# Editing an antibody against a bacterial tetratricopeptide repeat protein

The target, a bacterial tetratricopeptide repeat protein or one domain of it: MIKTDPENALFHYMLGLEYLKAEHSGKAVEPLRESIRIKPDYSAAYRELGKALEKEEQTSEAIEIYEKGIDVAEEQGDLQTAKEMRVFVKRLHKK

The starting antibody Fv, numbered sequentially along each chain: VH: EVQLVQSGPELKKPGASVKVSCKASGYTFIYFRVNWVRQAPGQGLEWMGWIRAYSGKPTYADDFKGRFVFSLDTSVSTAYLQISSLKAEDTAVYYCERTIVYSNWGQGTLVTVSS VL: DIQVTQSPSSLSASVGDRVTITCITSTDINNEINWYQQKPGKVPKLLISGGDDLQPGVPSRFSGSGSGTDFTLTISSLQPEDVATYYCLQRGVKSLTFGQGTKVEIK

Backbone model:
Amino acid sequence: MIKTDPENALFHYMLGLEYLKAEHSGKAVEPLRESIRIKPDYSAAYRELGKALEKEEQTSEAIEIYEKGIDVAEEQGDLQTAKEMRVFVKRLHKK
Amino acid sequence: EVQLVQSGPELKKPGASVKVSCKASGYTFIYFRVNWVRQAPGQGLEWMGWIRAYSGKPTYADDFKGRFVFSLDTSVSTAYLQISSLKAEDTAVYYCERTIVYSNWGQGTLVTVSS
Amino acid sequence: DIQVTQSPSSLSASVGDRVTITCITSTDINNEINWYQQKPGKVPKLLISGGDDLQPGVPSRFSGSGSGTDFTLTISSLQPEDVATYYCLQRGVKSLTFGQGTKVEIK
């Protein structure tokens, strides 16, 4: 059962997503970090944090977050999310 | 720049123990796993297992379940491989490495076990 | 653990020859294969990840292909500096497995 705890990883993840949808990528960064702090095995949060960091032109950190996310997603058996992030890292290194 | 710097060569007798260190720099150590790879003289590469720095959880290849122990000291960004009850066939170069998308290898540590 | 069979174990070819090295896995690994080059006395170097993704700085004469259980590393025109032992690595979720290696020499 999901409690109405303000530290719920899903709530912070959804807040980050709302900022990304609103094109406020800078504001998305902290909620997505908080989601990961609460639930370190939350594969999707790494993908979205990497996207936010990319849009903020923090490319080196985005790559590191994507690589971390790949490792987490593979441990969780979420191979599709891992593959997405591998594509994103490859794209960033071609620039 | 990512670097993995390993401890120096070891000469041991059968039955002794050895602990190889692998100090990481140039990346956020607790984000990633560290792999251990063995290469006996003139032989191929063998994956021994990994340890995830963020959890401290090791995974061992089947042939390395027993006398081989992975550990960490995250305060100094260092991974360790401990081998107990050393046998002559443990003579090898031991590498630490990190590969997710890109690859970084330690320089290797020669452990020689002879009577 | 997943078994990986690499072939040939060694080969000798002339400069300019096309060289092909094969890895066969015991199960479908979803194209998660890496290829490494190890020159004598040196640490291994990653050439190709994910079956076909060439690493930065690796010459374009190296390419990877294959799917399912069958994977190939190709050197389109062998050069003297390519003398090395080549390894494939299946990169699974629970384990990694190196192929036995292929020693490439110039005749």
């Amino acid at each position: 059962m999901i409690k109405t705890d303000p530290e719920n990883a899903l709530f912070h993840y959804m807040l980050g997503l709302e900022y990304l949808k609103a094109e406020h990528s800078g504001k998305a960064v902290e909620p997505l970090r908080e989601s990961i702090r609460i639930k370190p095995d939350y594969s999707a949060a790494y993908r979205e944090l990497g996207k936010a960091l990319e849009k903020e032109e923090q490319t080196s950190e985005a790559i590191e977050i994507y690589e971390k996310g790949i490792d987490v997603a593979e441990e969780q058996g979420d191979l599709q999310t891992a593959k997405e992030m591998r594509v994103f890292v490859k794209r960033l290194h071609k620039k | 720049e990512v670097q993995l710097v390993q401890s120096g060569p070891e000469l041991k007798k059968p039955g002794a123990s050895v602990k190889v260190s692998c100090k990481a720099s140039g990346y956020t150590f607790i984000y990633f796993r560290v792999n251990w790879v063995r290469q006996a003289p003139g032989q191929g590469l063998e994956w021994m297992g990994w340890i995830r720095a963020y959890s401290g959880k090791p995974t061992y290849a089947d042939d390395f379940k027993g006398r081989f122990v992975f550990s960490l000291d995250t305060s100094v960004s260092t991974a360790y491989l401990q081998i107990s009850s050393l046998k002559a066939e443990d003579t090898a170069v031991y590498y630490c490495e990190r590969t997710i998308v890109y690859s970084n290898w330690g320089q290797g540590t020669l452990v020689t076990v002879s009577s | 653990d997943i078994q990986v069979t690499q072939s040939p174990s060694s080969l000798s070819a002339s400069v300019g020859d096309r060289v092909t090295i094969t890895c066969i896995t015991s199960t479908d690994i979803n194209n998660e294969i890496n290829w490494y080059q190890q020159k004598p006395g040196k640490v291994p170097k990653l050439l190709i990840s994910g079956g076909d993704d060439l690493q930065p700085g690796v010459p374009s004469r190296f390419s990877g292909s294959g799917s399912g259980t069958d994977f190939t590393l190709t050197i389109s025109s062998l050069q003297p500096e390519d003398v090395a032992t080549y390894y494939c690595l299946q990169r699974g979720v629970k384990s990694l497995t190196f192929g036995q290696g292929t020693k490439v020499e110039i005749k």

Structures and outcomes here are computed, not measured: every effect rests on how a structure prediction model scores the interface.

## Round 1

Q: What happens on changing heavy tyrosine 54 to arginine, light asparagine 31 to histidine and light arginine 91 to phenylalanine?

A: The variant ranks far worse, and the model cannot place it reliably. In the parent, the starting design, heavy Tyr54 in CDR-H2 rests against target Lys68 and hydrogen-bonds to target Glu75. Light Arg91 in CDR-L3 forms a salt bridge with target Glu74, while light Asn31 in CDR-L1 has no stable contact. No single edit can be blamed, and none is kept.

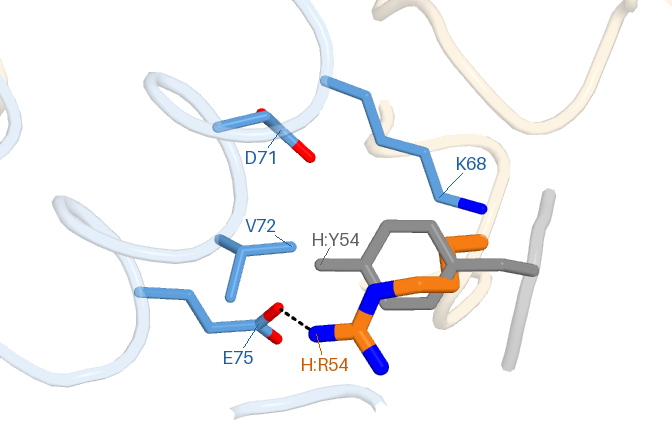
Heavy tyrosine 54 to arginine, old side chain gray and new orange, with target Lys68, Asp71, Val72 and Glu75 in blue. These views use one predicted model apiece and draw its polar contacts as dashes; the text counts only contacts that most of the models share.

## Round 2

Q: How does light asparagine 31 to histidine fare with light valine 93 to serine?

A: The pair is a much poorer predicted binder, with no dependable pose, so the parent stays. Light Val93 in CDR-L3 only grazes target Glu74 and Leu79, too little to explain such a drop.

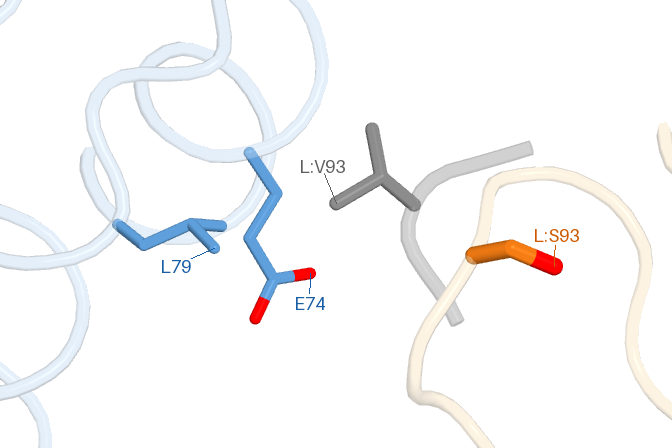
Light valine 93 to serine, overlaid on the parent's pose, with target Glu74 and Leu79.

## Round 3

Q: What about heavy tyrosine 54 to arginine with heavy isoleucine 100 to glycine?

A: This variant comes out ahead in the prediction and becomes the parent. Heavy Arg54 trades tyrosine's contacts for salt bridges to target Asp71 and Glu75 and packing against Val72, a plausible fit for this acidic stretch of helix. In CDR-H3, heavy Gly100 gives up isoleucine's packing on target Glu67, Ile70 and Asp71 and its backbone hydrogen bond to Arg86. Heavy Arg52 gains contacts with target Asp71, while heavy Thr28 and Phe32 leave target Glu64. The binder seems to resettle, and either edit could be responsible.

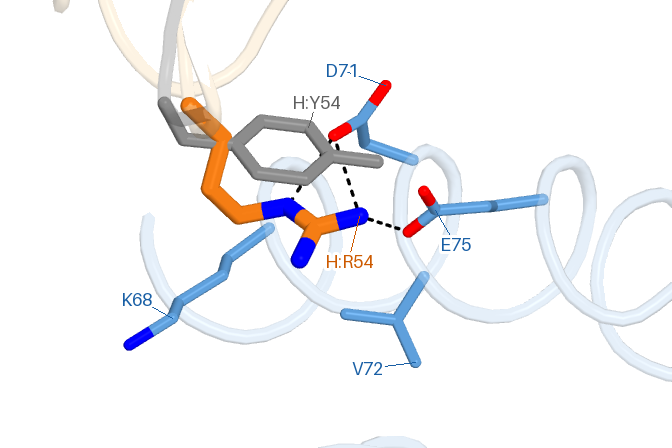
Heavy tyrosine 54 to arginine, the old binder overlaid on the new pose, with target Lys68, Asp71, Val72 and Glu75.

## Round 4

Q: On this parent, what do light asparagine 31 to histidine and light valine 93 to serine do?

A: They make it far less likely to bind, by the model, and are dropped. The parent's light Val93 now sits against target Leu79, a greasy contact that small, polar serine may replace badly. With no trustworthy pose for the variant, that remains a guess.

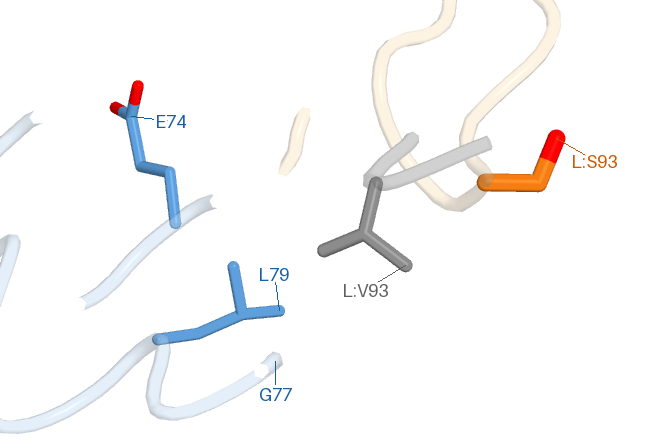
Light valine 93 to serine, overlaid on the parent's pose, with target Glu74, Gly77 and Leu79.

## Round 5

Q: Does heavy phenylalanine 29 to serine, in CDR-H1, matter?

A: The prediction is about level, and the parent stays. Phenylalanine makes no lasting contact, and serine just brushes target Glu67. Heavy Tyr102 gains a hydrogen bond to target His93, but heavy Tyr31, Phe32 and Arg54 each lose some packing, so the shifts may cancel.

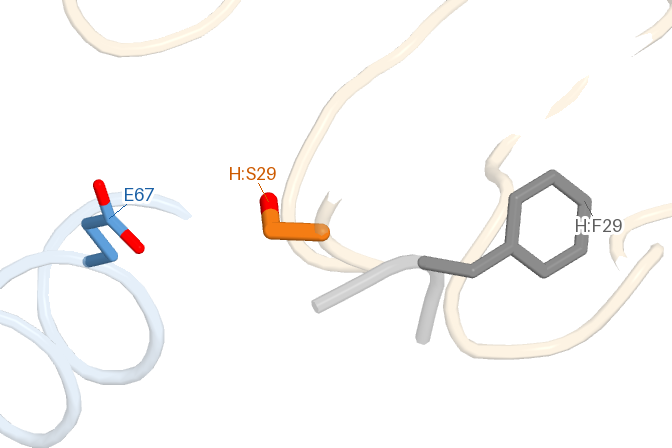
Heavy phenylalanine 29 to serine, with target Glu67.

## Round 6

Q: What if heavy phenylalanine 29 to serine comes with heavy isoleucine 30 to lysine and light isoleucine 29 to glutamate?

A: The trio is superior by the score, and all three carry forward. None of the old residues holds the target steadily. Now heavy Ser29 and nearby Tyr27 hydrogen-bond to target Glu67, whose carboxylate suits hydroxyl donors. Heavy Lys30 skims target Glu64, light Glu29 in CDR-L1 finds no partner, and the backbone of light Gly50 bonds to target Lys83. Serine alone made no difference, so one or both companions probably contribute.

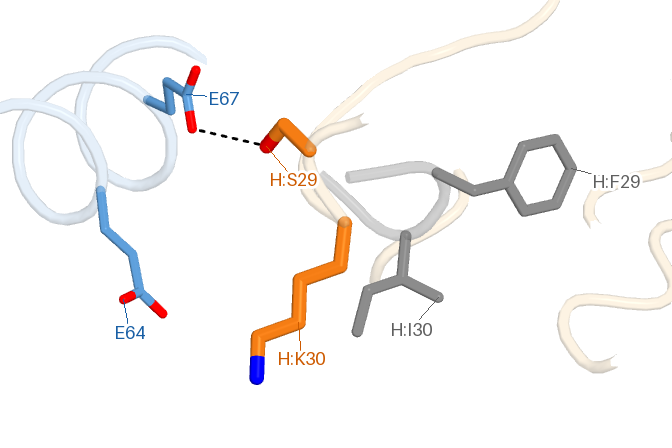
Heavy phenylalanine 29 to serine and isoleucine 30 to lysine, the old binder overlaid on the new pose, with target Glu64 and Glu67.

## Round 7

Q: What does light asparagine 31 to histidine do alone?

A: It gives a better predicted binder, which becomes the parent. Both side chains only graze target Leu79, but neighboring light Asn30 gains a hydrogen bond to the backbone of target Gly77. Histidine may help by positioning the loop. This casts suspicion on light Ser93 in rounds 2 and 4, although those parents differed.

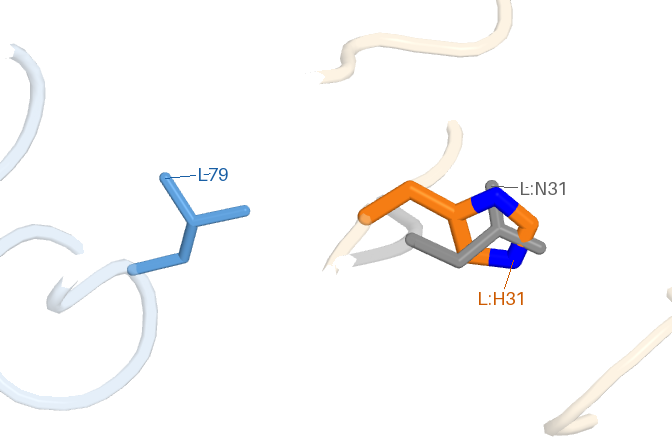
Light asparagine 31 to histidine, with target Leu79.

## Round 8

Q: How do heavy serine 55 to threonine, heavy tyrosine 102 to phenylalanine and light arginine 91 to phenylalanine work together?

A: The design ranks worse and is set aside. Heavy Phe102 in CDR-H3 still lies against target Lys90 and His93 but lacks the hydroxyl that bonded to His93. Light Phe91 loses the salt bridge to target Glu74 and scarcely reaches Leu79. Heavy Thr55 in CDR-H2 adds only a faint touch on target Glu75, which loses its salt bridge with heavy Arg52. Any of these losses could matter.

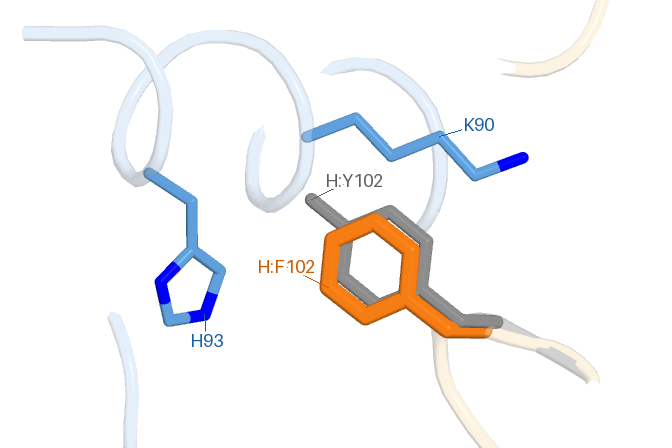
Heavy tyrosine 102 to phenylalanine, with target Lys90 and His93.

## Round 9

Q: What follows from heavy lysine 30 to asparagine, heavy tyrosine 102 to leucine and light glycine 50 to phenylalanine?

A: The variant comes out far behind in the prediction, without a settled pose, and is discarded. Heavy Lys30 had little contact to lose. Leucine cannot copy heavy Tyr102's ring or its bond to target His93, and a bulky residue at light 50 in CDR-L2 might crowd the backbone bond to target Lys83. Neither explanation is tested separately.

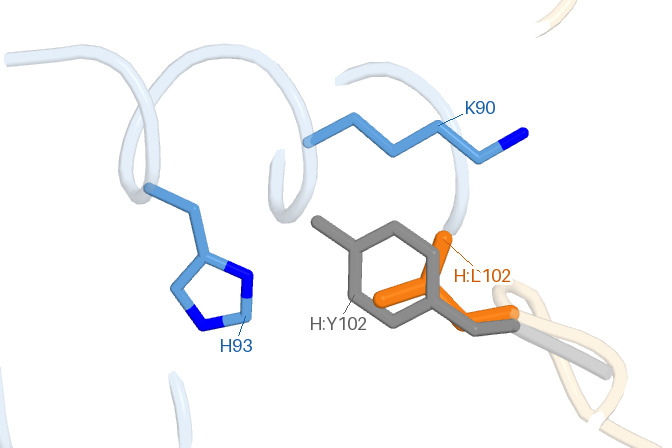
Heavy tyrosine 102 to leucine, overlaid on the parent's pose, with target Lys90 and His93.

## Round 10

Q: What is the effect of light glutamine 55 to glutamate, in CDR-L2?

A: The variant is more likely to bind, by the model, and takes over as parent. A hydrogen bond to target Lys90 becomes a salt bridge, with almost no change in side-chain shape. Light Ser49 also bonds to that lysine, while light Asp53 loses its salt bridge to it. Glutamate may simply be the better-placed negative charge.

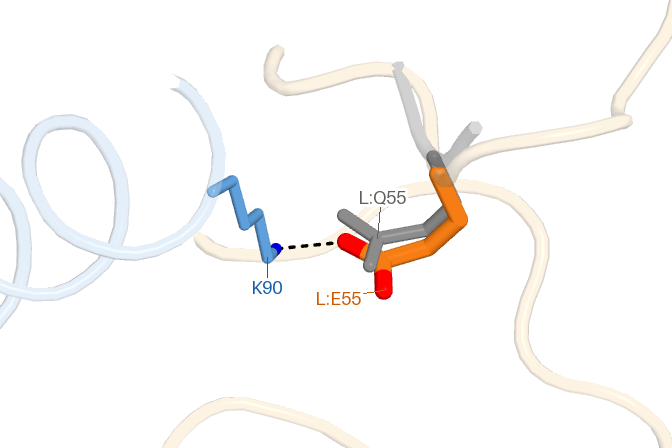
Light glutamine 55 to glutamate, with target Lys90.

## Round 11

Q: How does heavy tyrosine 102 to histidine compare?

A: It is inferior by the score, so tyrosine stays. Histidine keeps the hydrogen bond to target His93 and the packing on Lys90, but no longer packs against His93. Light Asp53 regains its salt bridge to target Lys90 without rescuing the result. A hydrogen bond alone seems insufficient here, and the larger ring probably counts too.

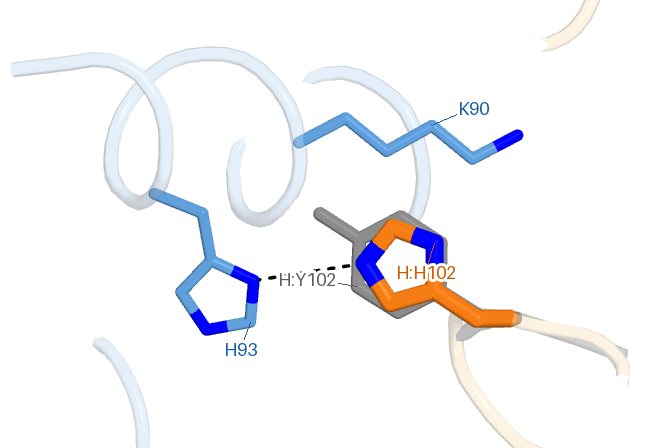
Heavy tyrosine 102 to histidine, with target Lys90 and His93.

## Round 12

Q: What comes of light arginine 91 to phenylalanine with light leucine 96 to serine?

A: The pair ranks about the same and is not adopted. Light Phe91 packs against target Glu74 instead of pairing with its charge, but also ends arginine's like-charge approach to target Arg86, perhaps an even trade. Light Glu32 loses both a salt bridge to target Arg86 and an unfavorable approach to Glu74. Neither residue at light 96 in CDR-L3 engages the target.

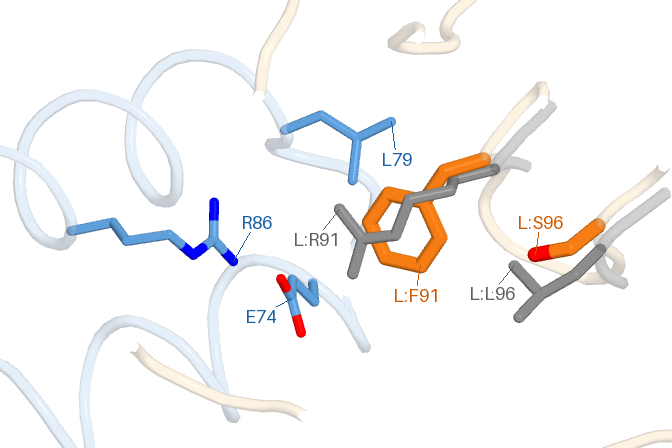
Light arginine 91 to phenylalanine and leucine 96 to serine, with target Glu74, Leu79 and Arg86.

## Round 13

Q: And heavy serine 55 to threonine by itself?

A: The prediction hardly moves, and the parent stays. Serine has no stable contact, and threonine merely brushes target Glu75. Taken with round 12, this points to heavy Phe102 as the likeliest cost in round 8, without proving it.

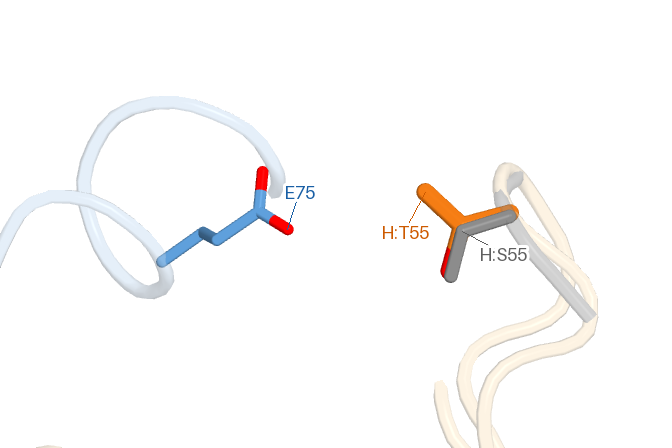
Heavy serine 55 to threonine, with target Glu75.

## Round 14

Q: What does light serine 49 to glutamate, in the framework, change?

A: It is a comparable predicted binder and is not kept. Glutamate replaces a hydrogen bond to target Lys90 with salt bridges to both Arg86 and Lys90. Light Glu32 and Glu55 already pair with those residues, so another acid may be redundant.

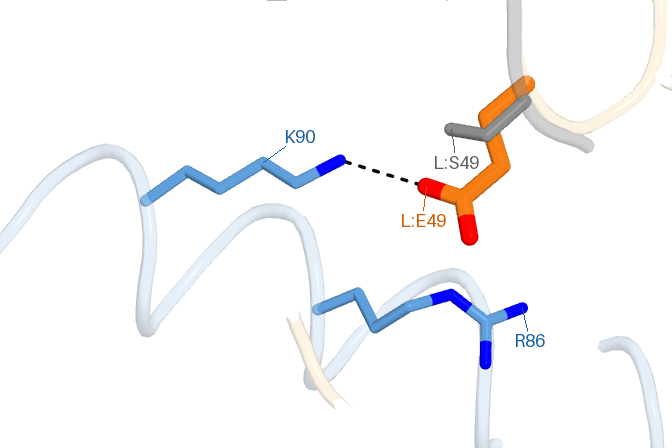
Light serine 49 to glutamate, with target Arg86 and Lys90.

## Round 15

Q: What happens with heavy tyrosine 31 to lysine, in CDR-H1?

A: The variant ranks far worse and is dropped. Tyrosine lies against target Glu67 and Lys68, whereas lysine only just reaches Asp71. Heavy Arg52 also loses its packing and hydrogen bond at target Asp71 and its salt bridge to Glu75. The ring likely braces this part of the interface, and a flexible positive side chain near target Lys68 seems a poor substitute.

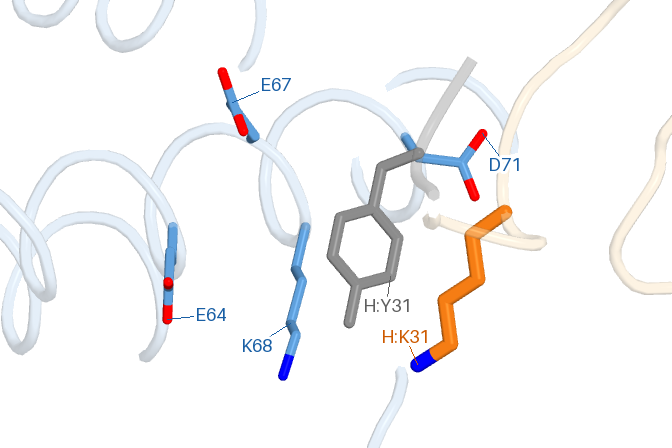
Heavy tyrosine 31 to lysine, with target Glu64, Glu67, Lys68 and Asp71.

## Round 16

Q: How do light serine 49 to alanine and light valine 93 to alanine fare?

A: They come out even in the prediction, leaving the parent in place. Light Ala49 loses the hydrogen bond to target Lys90, but light Asp53 recovers its salt bridge there. Light Ala93 exchanges valine's packing on target Gly77 for faint touches on Glu74, Gly77 and Leu79. Small size seems tolerable, so any harm from serine at light 93 may lie in its polarity.

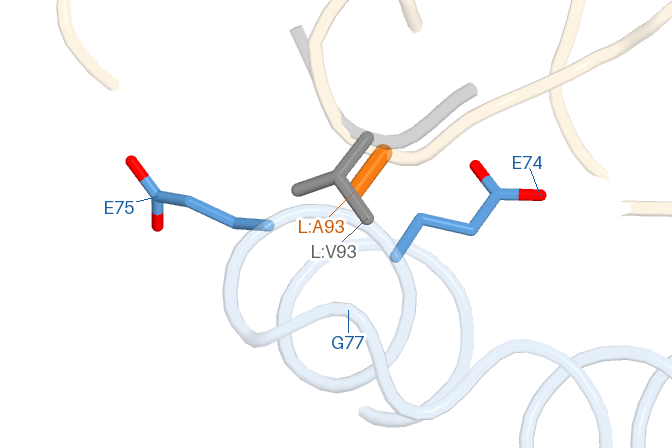
Light valine 93 to alanine, with target Glu74, Glu75 and Gly77.

## Round 17

Q: What about heavy arginine 54 to histidine?

A: The two are about equal by the score, and arginine stays. Histidine gives up the salt bridges to target Asp71 and Glu75 and only grazes Asp71. Heavy Arg33 picks up target Glu75 and heavy Tyr31 packs against target Asp71, which may compensate. Heavy Arg54 therefore looks dispensable, a reason not to credit it alone for round 3.

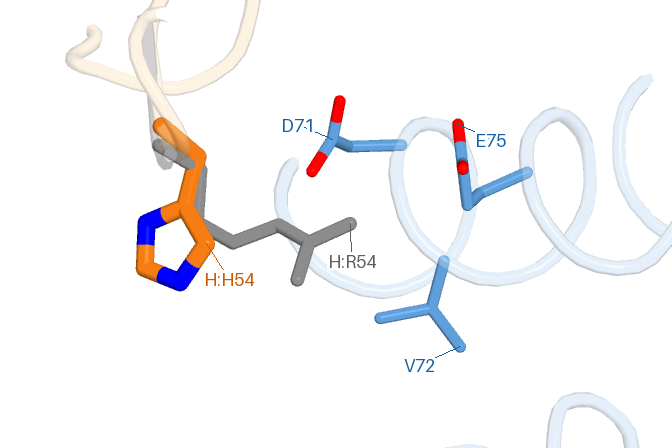
Heavy arginine 54 to histidine, with target Asp71, Val72 and Glu75.

## What the predictions favor

The best design comes from round 10 and ranks far better than the start, with a confidently modelled interface. It carries heavy Ser29, Lys30, Arg54 and Gly100, and light Glu29, His31 and Glu55.

Its sequence: VH: EVQLVQSGPELKKPGASVKVSCKASGYTSKYFRVNWVRQAPGQGLEWMGWIRARSGKPTYADDFKGRFVFSLDTSVSTAYLQISSLKAEDTAVYYCERTGVYSNWGQGTLVTVSS VL: DIQVTQSPSSLSASVGDRVTITCITSTDENHEINWYQQKPGKVPKLLISGGDDLEPGVPSRFSGSGSGTDFTLTISSLQPEDVATYYCLQRGVKSLTFGQGTKVEIK

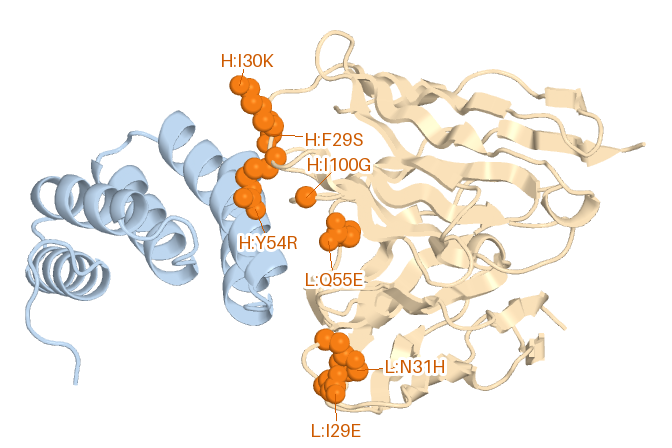
The final complex, target pale blue and binder pale orange, with side chains that differ from the start as orange spheres.

The predictions favor matching charge across two target patches. Acidic Asp71, Glu74 and Glu75 take arginines at heavy 33, 52 and 54 and light 91, though the last two appear replaceable. Basic Lys83, Arg86 and Lys90 take light Asp52, Glu32 and Glu55 respectively, with the single-edit evidence supporting Glu55. A further acid at light 49 brings no predicted gain.

Two tyrosines appear especially important: heavy 31 against target Glu67 and Lys68, and heavy 102 against target Lys90 and His93. Around them, the favored design has heavy Val101 on target Val89 and Lys90, a hydroxyl at heavy 29 for target Glu67, and light His31 beside the bond from light Asn30 to target Gly77.

The predictions argue against lysine at heavy 31 and histidine at heavy 102. Phenylalanine or leucine at heavy 102, serine at light 93 and bulk at light 50 are also best avoided, though these were seen only alongside other edits.